# Designing a minibinder against a MarR family regulator

The target is a MarR family DNA-binding transcriptional regulator from Pseudomonadota.

Target sequence: MSSPCYCKNLRDFTRKMTAIYDAELDAYGINIAQYSLMRLVINNSPVSLTRLGDIAGLDRSTVGRNVTVLARQGWLQVDRDGMDKRQQQVSITPEGEALIREAFPAWQRCQHIIEERLGADNVRALQHIFHQI

Starting binder sequence: SREDRIRAYRAAMRIARRRWATAKREQQRVLRRLDRSDDDDDRDALRARIEELNEEMDAAYYTYLTAYDLLKQTLNQ

The two are predicted to dock like this:
């Protein structure tokens, strides 16, 4: 018996999971990708765009666009090194930090929804395999 | 007692901040190794370690927020 395409199924699963998080976070004007990027900035600040891309697993153009959007909202700050543009430093603003703090219960609700839908055994299995690929 | 709880919450906050700082220092070390690595398998392992350290820092942050909220509630009693 043939197996279904693992890649397609995982992409479909990821899309469904993302939709759950995005729906809860929409009230705060952010999606899960933005929430996650701001959390990475909180943990690593101050951090260059190049370094943030390495941490987030995003190429420099993608991380740059994502940071620009969040900076326009006033949630991230980009401080240019006057001498070297490649060393732009990204940090969280007080407004961005407050937004993440306010959104945290919504993120927790999503964690709970996933745990209930998958069950403890399946959540544990996912946690076990997250780093195998 | 109330005073014992206040001391416990403040201690939990200090411990969480130390956990966070320790994980951050380790991540900076891992990032420096990533900068020097040209091997794809080594780079993948280093990225996985970075993810684990971000999870540790997030866990410490959650612990800090929980203790802070409990401290505020207790001080308002």
């Amino acid at each position: 018996m043939s197996s279904p395409c693992y890649c397609k199924n995982l992409r479909d699963f990821t899309r469904k999971m993302t939709a759950i998080y995005d729906a809860e976070l929409d009230a705060y004007g952010i999606n899960i990708a933005q929430y996650s990027l701001m959390r990475l900035v909180i943990n690593n600040s101050p951090v260059s765009l190049t370094r943030l891309g390495d941490i987030a697993g995003l190429d420099r153009s993608t991380v740059g666009r994502n940071v620009t959007v969040l900076a326009r909202q006033g949630w991230l700050q980009v401080d240019r090194d006057g001498m070297d543009k490649r060393q732009q430093q990204v940090s969280i603003t007080p407004e961005g930090e407050a937004l993440i703090r306010e959104a945290f219960p919504a993120w927790q609700r999503c964690q709970h929804i996933i745990e209930e839908r998958l069950g403890a055994d399946n959540v544990r299995a996912l946690q076990h395999i997250f780093h195998q690929i | 007692s109330r005073e014992d709880r206040i001391r416990a919450y403040r201690a939990a906050m200090r411990i969480a901040r130390r956990r966070w700082a320790t994980a951050k220092r380790e991540q900076q070390r891992v990032l420096r190794r990533l900068d020097r690595s040209d091997d794809d398998d080594d780079r993948d392992a280093l990225r996985a370690r970075i993810e684990e350290l971000n999870e540790e820092m997030d866990a410490a942050y959650y612990t800090y927020l929980t203790a802070y909220d409990l401290l505020k509630q207790t001080l308002n009693q």

All structures and binding effects here are computed predictions, not laboratory measurements.

1. What does p.Met13Gln/p.Leu31Trp, in the binder's first helix, do to the starting design? The modelled interface improves, and this variant becomes the parent, the design that later edits are made on and compared with. Position 13 has no lasting contact with the target as either residue. Trp31 lies against target Arg51 and Ile55, as leucine did, and its broad ring plausibly covers them better. Binder Trp20 also picks up target Ile42. The contacts point toward Trp31, but the two edits are not tested apart.

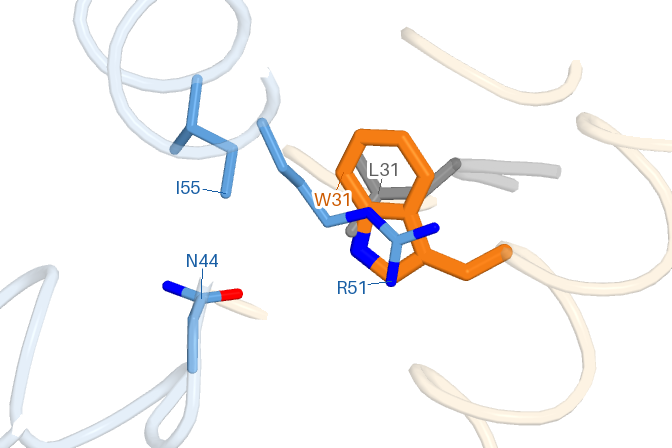
The p.Leu31Trp edit beside target Asn44, Arg51 and Ile55, with the old side chain gray, the new one orange and target residues blue. In every panel, a dashed line is a polar contact in that particular model; the description keeps to bonds found in a majority of the models.

2. How does p.Asp69Ala, in the second helix, fare? It is computed to be highly favorable and is carried into the new parent. Asp69 grazes target Phe104 and Pro105, while alanine only brushes Pro105. A carboxylate beside nonpolar groups gives up water without finding a partner, so removing it probably relieves a penalty. Elsewhere, binder Arg17 gains a salt bridge to target Glu97, and binder Lys24 gains hydrogen bonds to target Ser45 and the backbone of Ile42, though a few other contacts lapse.

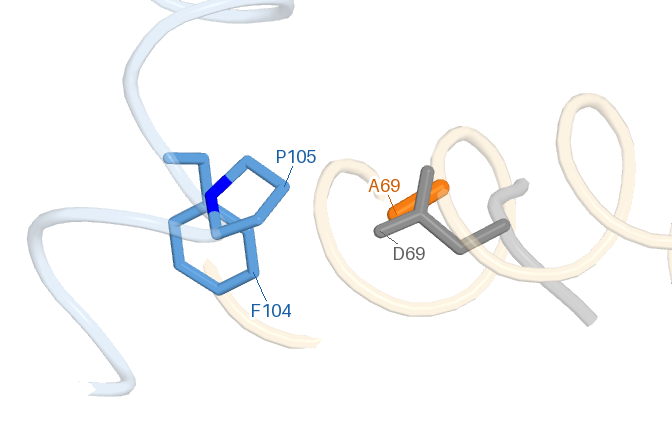
The p.Asp69Ala edit with target Phe104 and Pro105.

3. What follows from p.Arg17Tyr/p.Trp31Tyr/p.Asn54Ser, spread over both helices? The score is about level, so the parent stays. Tyr17 gives up the salt bridge to target Glu97, Tyr31 rests on target Arg51 as tryptophan does, and Ser54 drops a faint contact with target Asn44. Unless gains and losses cancel, the salt bridge is dispensable and either aromatic ring serves at position 31.

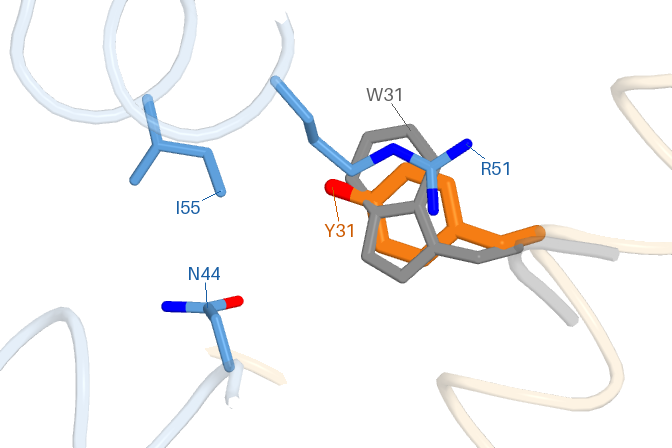
The p.Trp31Tyr edit with target Asn44, Arg51 and Ile55.

4. Does p.Asp58Asn/p.Asn76Ala, in the middle and at the end of the second helix, change the prospect of binding? The variant is much less likely to bind, by the model, and is dropped. Position 76 is away from the interface before and after. Asn58 keeps aspartate's hydrogen bond to target Asn43, while binder Tyr61 loses its bond to target Glu97. Suspicion falls on the missing charge at position 58, near target Arg39, though this step alone cannot separate the edits.

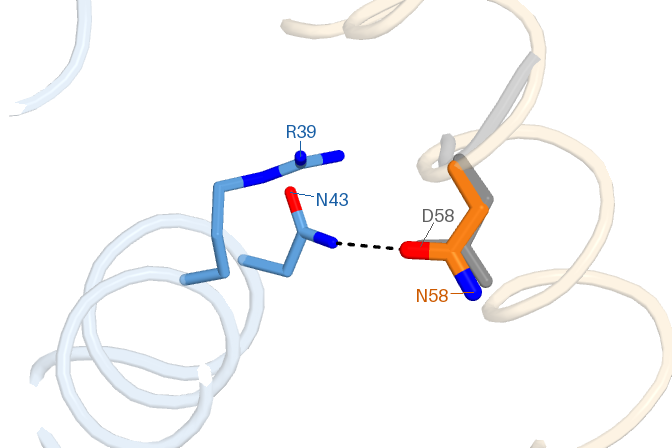
The p.Asp58Asn edit with target Arg39 and Asn43.

5. What happens with p.Asn54Lys, in the second helix? It is strongly disfavored by the calculation, and the parent is kept. Asn54 only skims target Asn44, yet with lysine the model cannot place the binder reliably, leaving no new contacts to read. Since the smaller serine appears tolerated in step 3, a long, positive side chain may be too bulky here or wrongly charged.

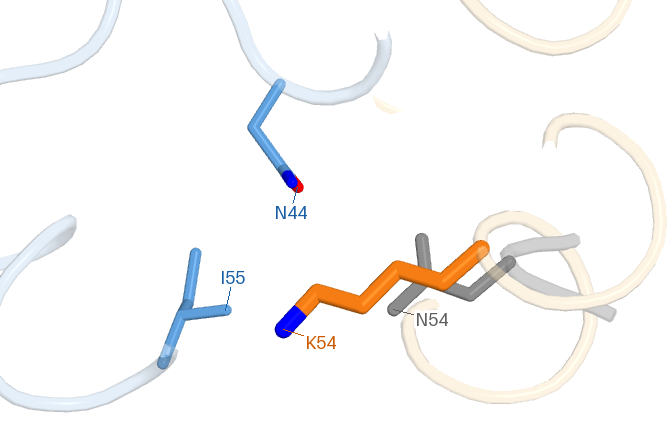
The p.Asn54Lys variant laid onto the parent's pose, with target Asn44 and Ile55.

6. What about p.Asp42Glu, early in the second helix? The calculation is essentially indifferent, and the edit is not adopted. Neither side chain makes a lasting contact with the target. Adding one methylene while keeping the charge, away from the interface, would be expected to matter little.

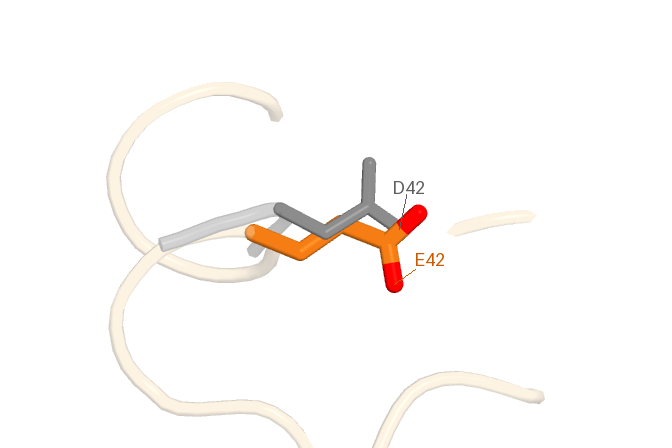
The p.Asp42Glu edit, with no target residue near enough to draw.

7. How does p.Asp58Asn fare on its own? It is far inferior by the score and is discarded, showing that this edit suffices for a loss like that in step 4. The hydrogen bond to target Asn43 again survives, while binder Gln28 loses its bond to the backbone of target Asn44. Asparagine nearly matches aspartate in shape, so charge is the likely difference. Asp58 forms a salt bridge with target Arg39 in the starting design, and that attraction may still matter even though the bridge is not evident in the parent.

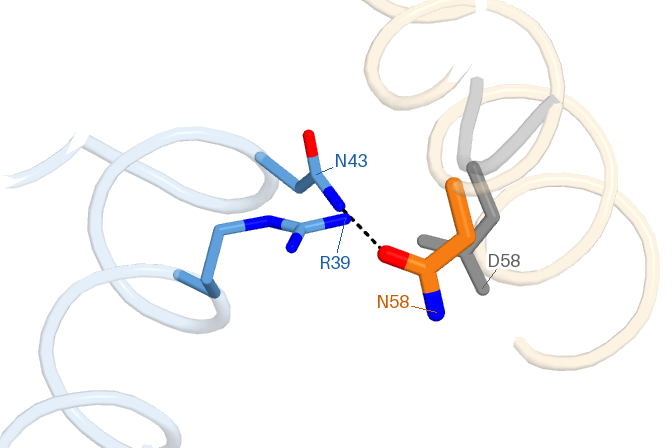
The lone p.Asp58Asn edit with target Arg39 and Asn43.

8. Where does p.Asp58Tyr/p.Tyr62His/p.Tyr68Trp, all in the second helix, lead? The modelled interface deteriorates severely, and the parent stands. No trustworthy binding arrangement emerges. In the parent, Asp58 bonds to target Asn43, Tyr68 leans on target Arg101, and Tyr62 sits against target Phe104 and Trp107 while hydrogen bonding to Gln108. Losing the aspartate could explain much of the damage, so the other two edits cannot be judged individually.

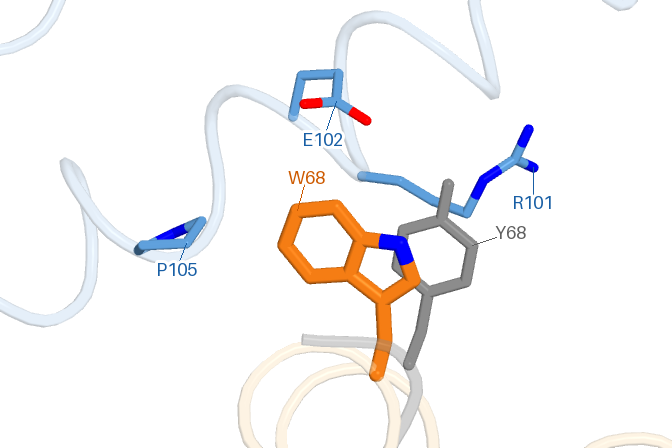
The p.Tyr68Trp edit, from the variant laid onto the parent's pose, with target Arg101, Glu102 and Pro105.

9. What is the effect of p.Tyr68Phe, late in the second helix? It is computed to be roughly neutral, so tyrosine remains. Phenylalanine lies along target Arg101 just as tyrosine does, suggesting that the hydroxyl adds little. The hydrogen bond from binder Asp58 to target Asn43 disappears without evident cost, which fits the idea that Asp58 matters mainly for its charge.

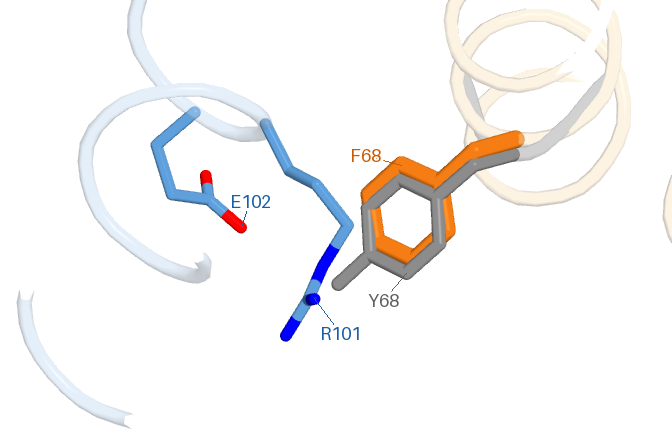
The p.Tyr68Phe edit with target Arg101 and Glu102.

10. How does p.Arg17Phe/p.Gln27His/p.Tyr68Leu compare with the parent? The two are about equally likely to bind, by the model, and the parent is retained. Phe17 forfeits the salt bridge to target Glu97. His27 merely grazes target Asn43 and Asn44, where glutamine makes hydrogen bonds, although binder Gln28 gains a bond to the backbone of target Ser45. Leu68 still meets target Arg101, so a nonpolar side chain without a ring may be enough there.

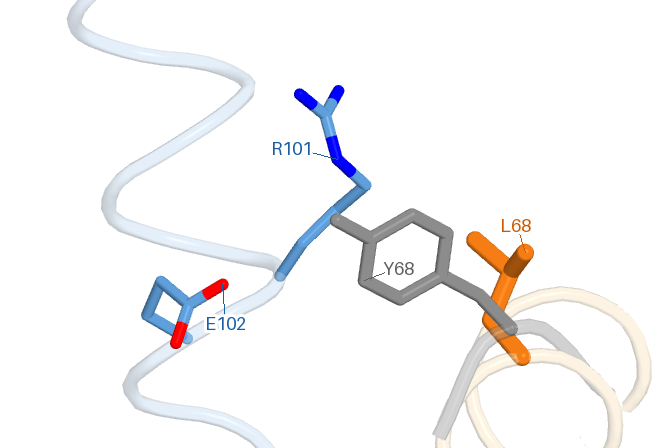
The p.Tyr68Leu edit with target Arg101 and Glu102.

11. What does p.Lys24Arg, in the first helix, bring? It is computed to be unfavorable and is set aside. Lys24 hydrogen bonds to the backbone of target Ile42 and Ser45 and to the Ser45 side chain, where a target helix ends in a loop. Arginine bonds only to the backbone, at Asn43 and Ser45, and binder Trp20 shifts from target Ile42 to Asn43. As the charge is unchanged, lysine's compact tip probably fits this cluster of oxygens better than a wide guanidinium group.

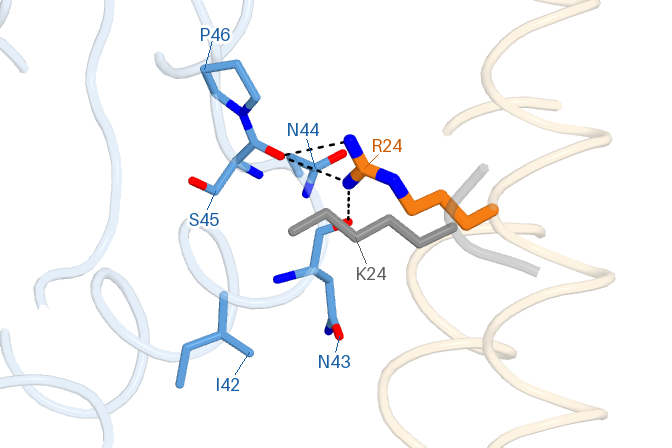
The p.Lys24Arg edit with target Ile42, Asn43, Asn44, Ser45 and Pro46.

12. What comes of p.Trp20Phe/p.Tyr64Asp/p.Leu65Tyr? The variant is inferior by the score and goes no further. Phe20 still touches target Ile42 but cannot make tryptophan's hydrogen bond to Asn43. Asp64 replaces a ring's contact with target Arg101 by a salt bridge. Tyr65 keeps target Arg101 and Phe104 but trades Ile100 for Pro105, and binder Tyr61 loses target Ile42 and Glu97. The blame cannot be assigned to one edit, but a new salt bridge does not guarantee a predicted gain.

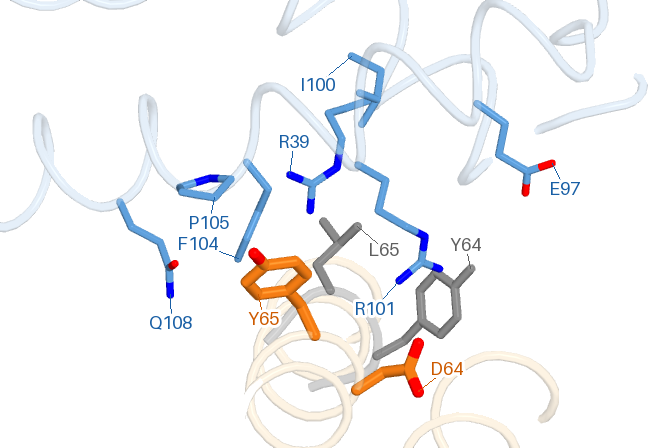
The p.Tyr64Asp/p.Leu65Tyr edits with target residues including Ile100, Arg101, Phe104 and Pro105.

13. What does the model make of p.Lys24Ala/p.Asp58Gln/p.Tyr68Leu? The combination is heavily disfavored, and the parent is unchanged. The binder's position becomes too uncertain to interpret. Alanine cannot make lysine's hydrogen bonds around target Ile42 and Ser45, and glutamine removes the charge near target Arg39. Leu68 appears tolerated in step 10, so the other two edits are the likelier causes.

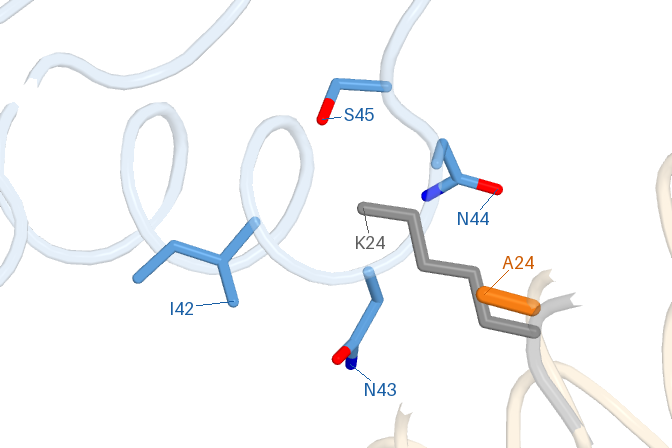
The p.Lys24Ala edit, from the variant laid onto the parent's pose, with target Ile42, Asn43, Asn44 and Ser45.

14. How do the neighboring edits p.Tyr64Leu/p.Leu65Ile fare? The modelled interface deteriorates sharply, and neither is kept. Leu64 loses tyrosine's contact with target Arg101. Ile65 holds on to target Arg101 and Phe104 but not Ile100, perhaps because it branches closer to the backbone than leucine. Across the interface, binder Lys24 loses its bonds to the target Ile42 backbone and Ser45 side chain. As in step 12, both positions change together, so their contributions remain entangled.

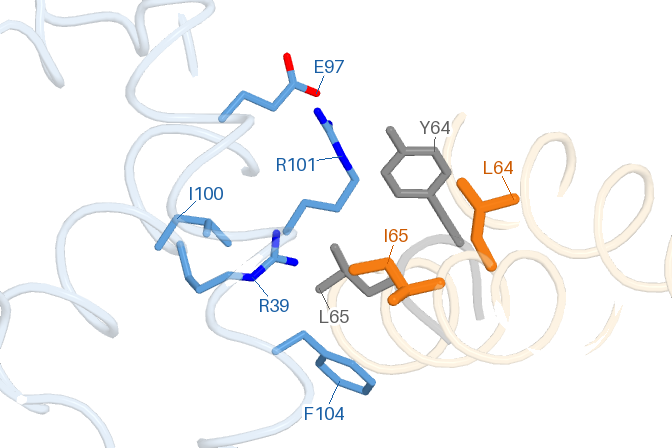
The p.Tyr64Leu/p.Leu65Ile edits with target residues including Ile100, Arg101 and Phe104.

15. What results from p.Gln28Phe/p.Tyr61Phe, one edit in each helix? By the model, the variant is less likely to bind, so the parent continues. Phe28 replaces a hydrogen bond to the backbone of target Asn44 with glancing contacts to Asn44, Ser45 and Pro46. Phe61 stays against target Arg39 and Ile42 and adds Ile100, but lacks the hydroxyl that bonds to Glu97. Each edit removes a hydrogen-bonding group, and either or both may account for the loss.

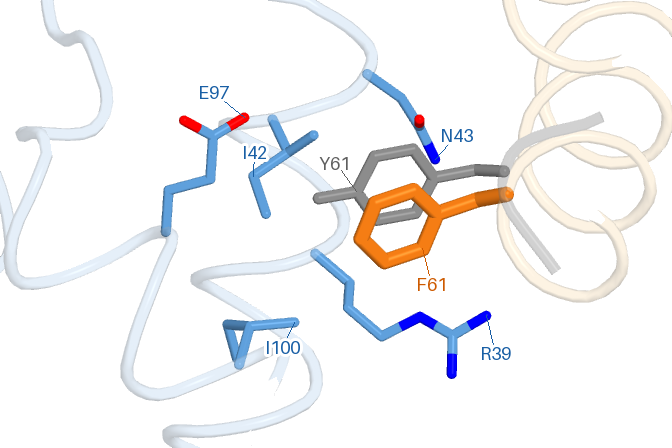
The p.Tyr61Phe edit with target Arg39, Ile42, Asn43, Glu97 and Ile100.

16. What does p.Arg17Tyr/p.Gln27Asn/p.Arg32Ala, all in the first helix, do? It is superior by the score and becomes the parent. Tyr17 gives up the salt bridge to target Glu97, and position 32 has no lasting contact either way. The shorter Asn27 keeps the hydrogen bond to target Asn44 but not the one to the Asn43 backbone. Binder Gln28 moves its backbone bond from target Asn44 to Ser45, and binder Tyr61 lets go of target Glu97. These contacts do not readily explain the gain, and no edit is isolated.

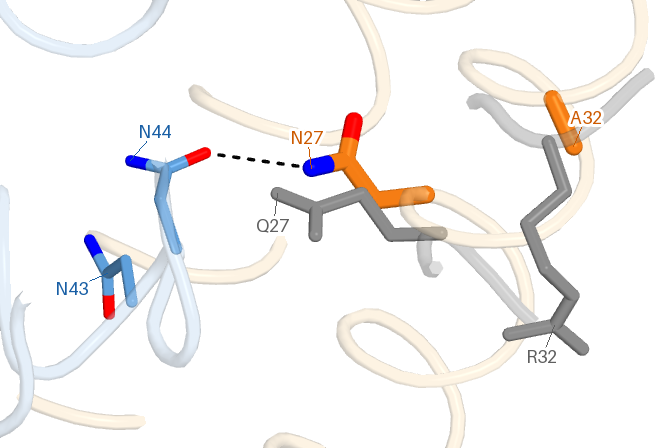
The p.Gln27Asn/p.Arg32Ala edits with target Asn43 and Asn44.

The best design overall is that of step 16, carrying p.Met13Gln/p.Arg17Tyr/p.Gln27Asn/p.Leu31Trp/p.Arg32Ala/p.Asp69Ala. It is far superior to the start by the score, and its interface is predicted with confidence.

Final binder sequence: SREDRIRAYRAAQRIAYRRWATAKRENQRVWARLDRSDDDDDRDALRARIEELNEEMDAAYYTYLTAYALLKQTLNQ

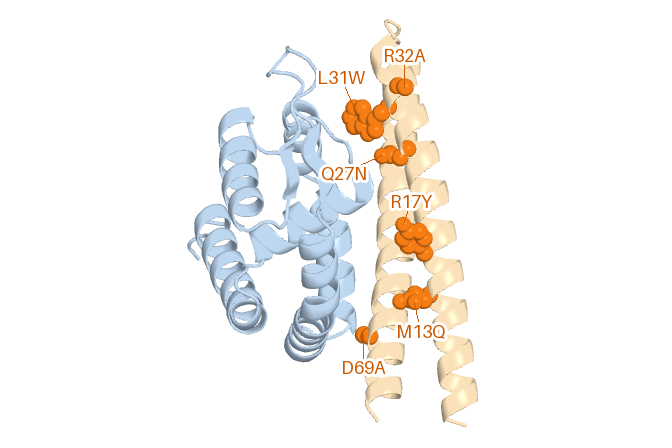
The whole final complex, with the target pale blue, the binder pale orange and side chains that differ from the start as orange spheres.

On the binder's first helix, the predictions favor lysine at 24 and polar side chains at 27 and 28, bonding to the target's stretch from Ile42 to Ser45. Trp20 adds contact with target Ile42 and a hydrogen bond to Asn43. An aromatic ring at 31 suits target Arg51, which also pairs with binder Asp35.

On the second helix, they favor aspartate at 58, which forms a salt bridge with target Arg39 in the final model, and alanine over aspartate at 69, beside target Pro105. Tyr61, Tyr62, Tyr64 and Leu65 cover target Arg39, Ile42, Ile100, Arg101, Phe104 and Trp107 and seem best preserved, though they are only changed in combinations. Position 68 appears to accept several nonpolar side chains, and salt bridging to target Glu97 looks optional. The clearest things to avoid, by the calculation, are a neutral residue at 58, lysine at 54 and arginine at 24.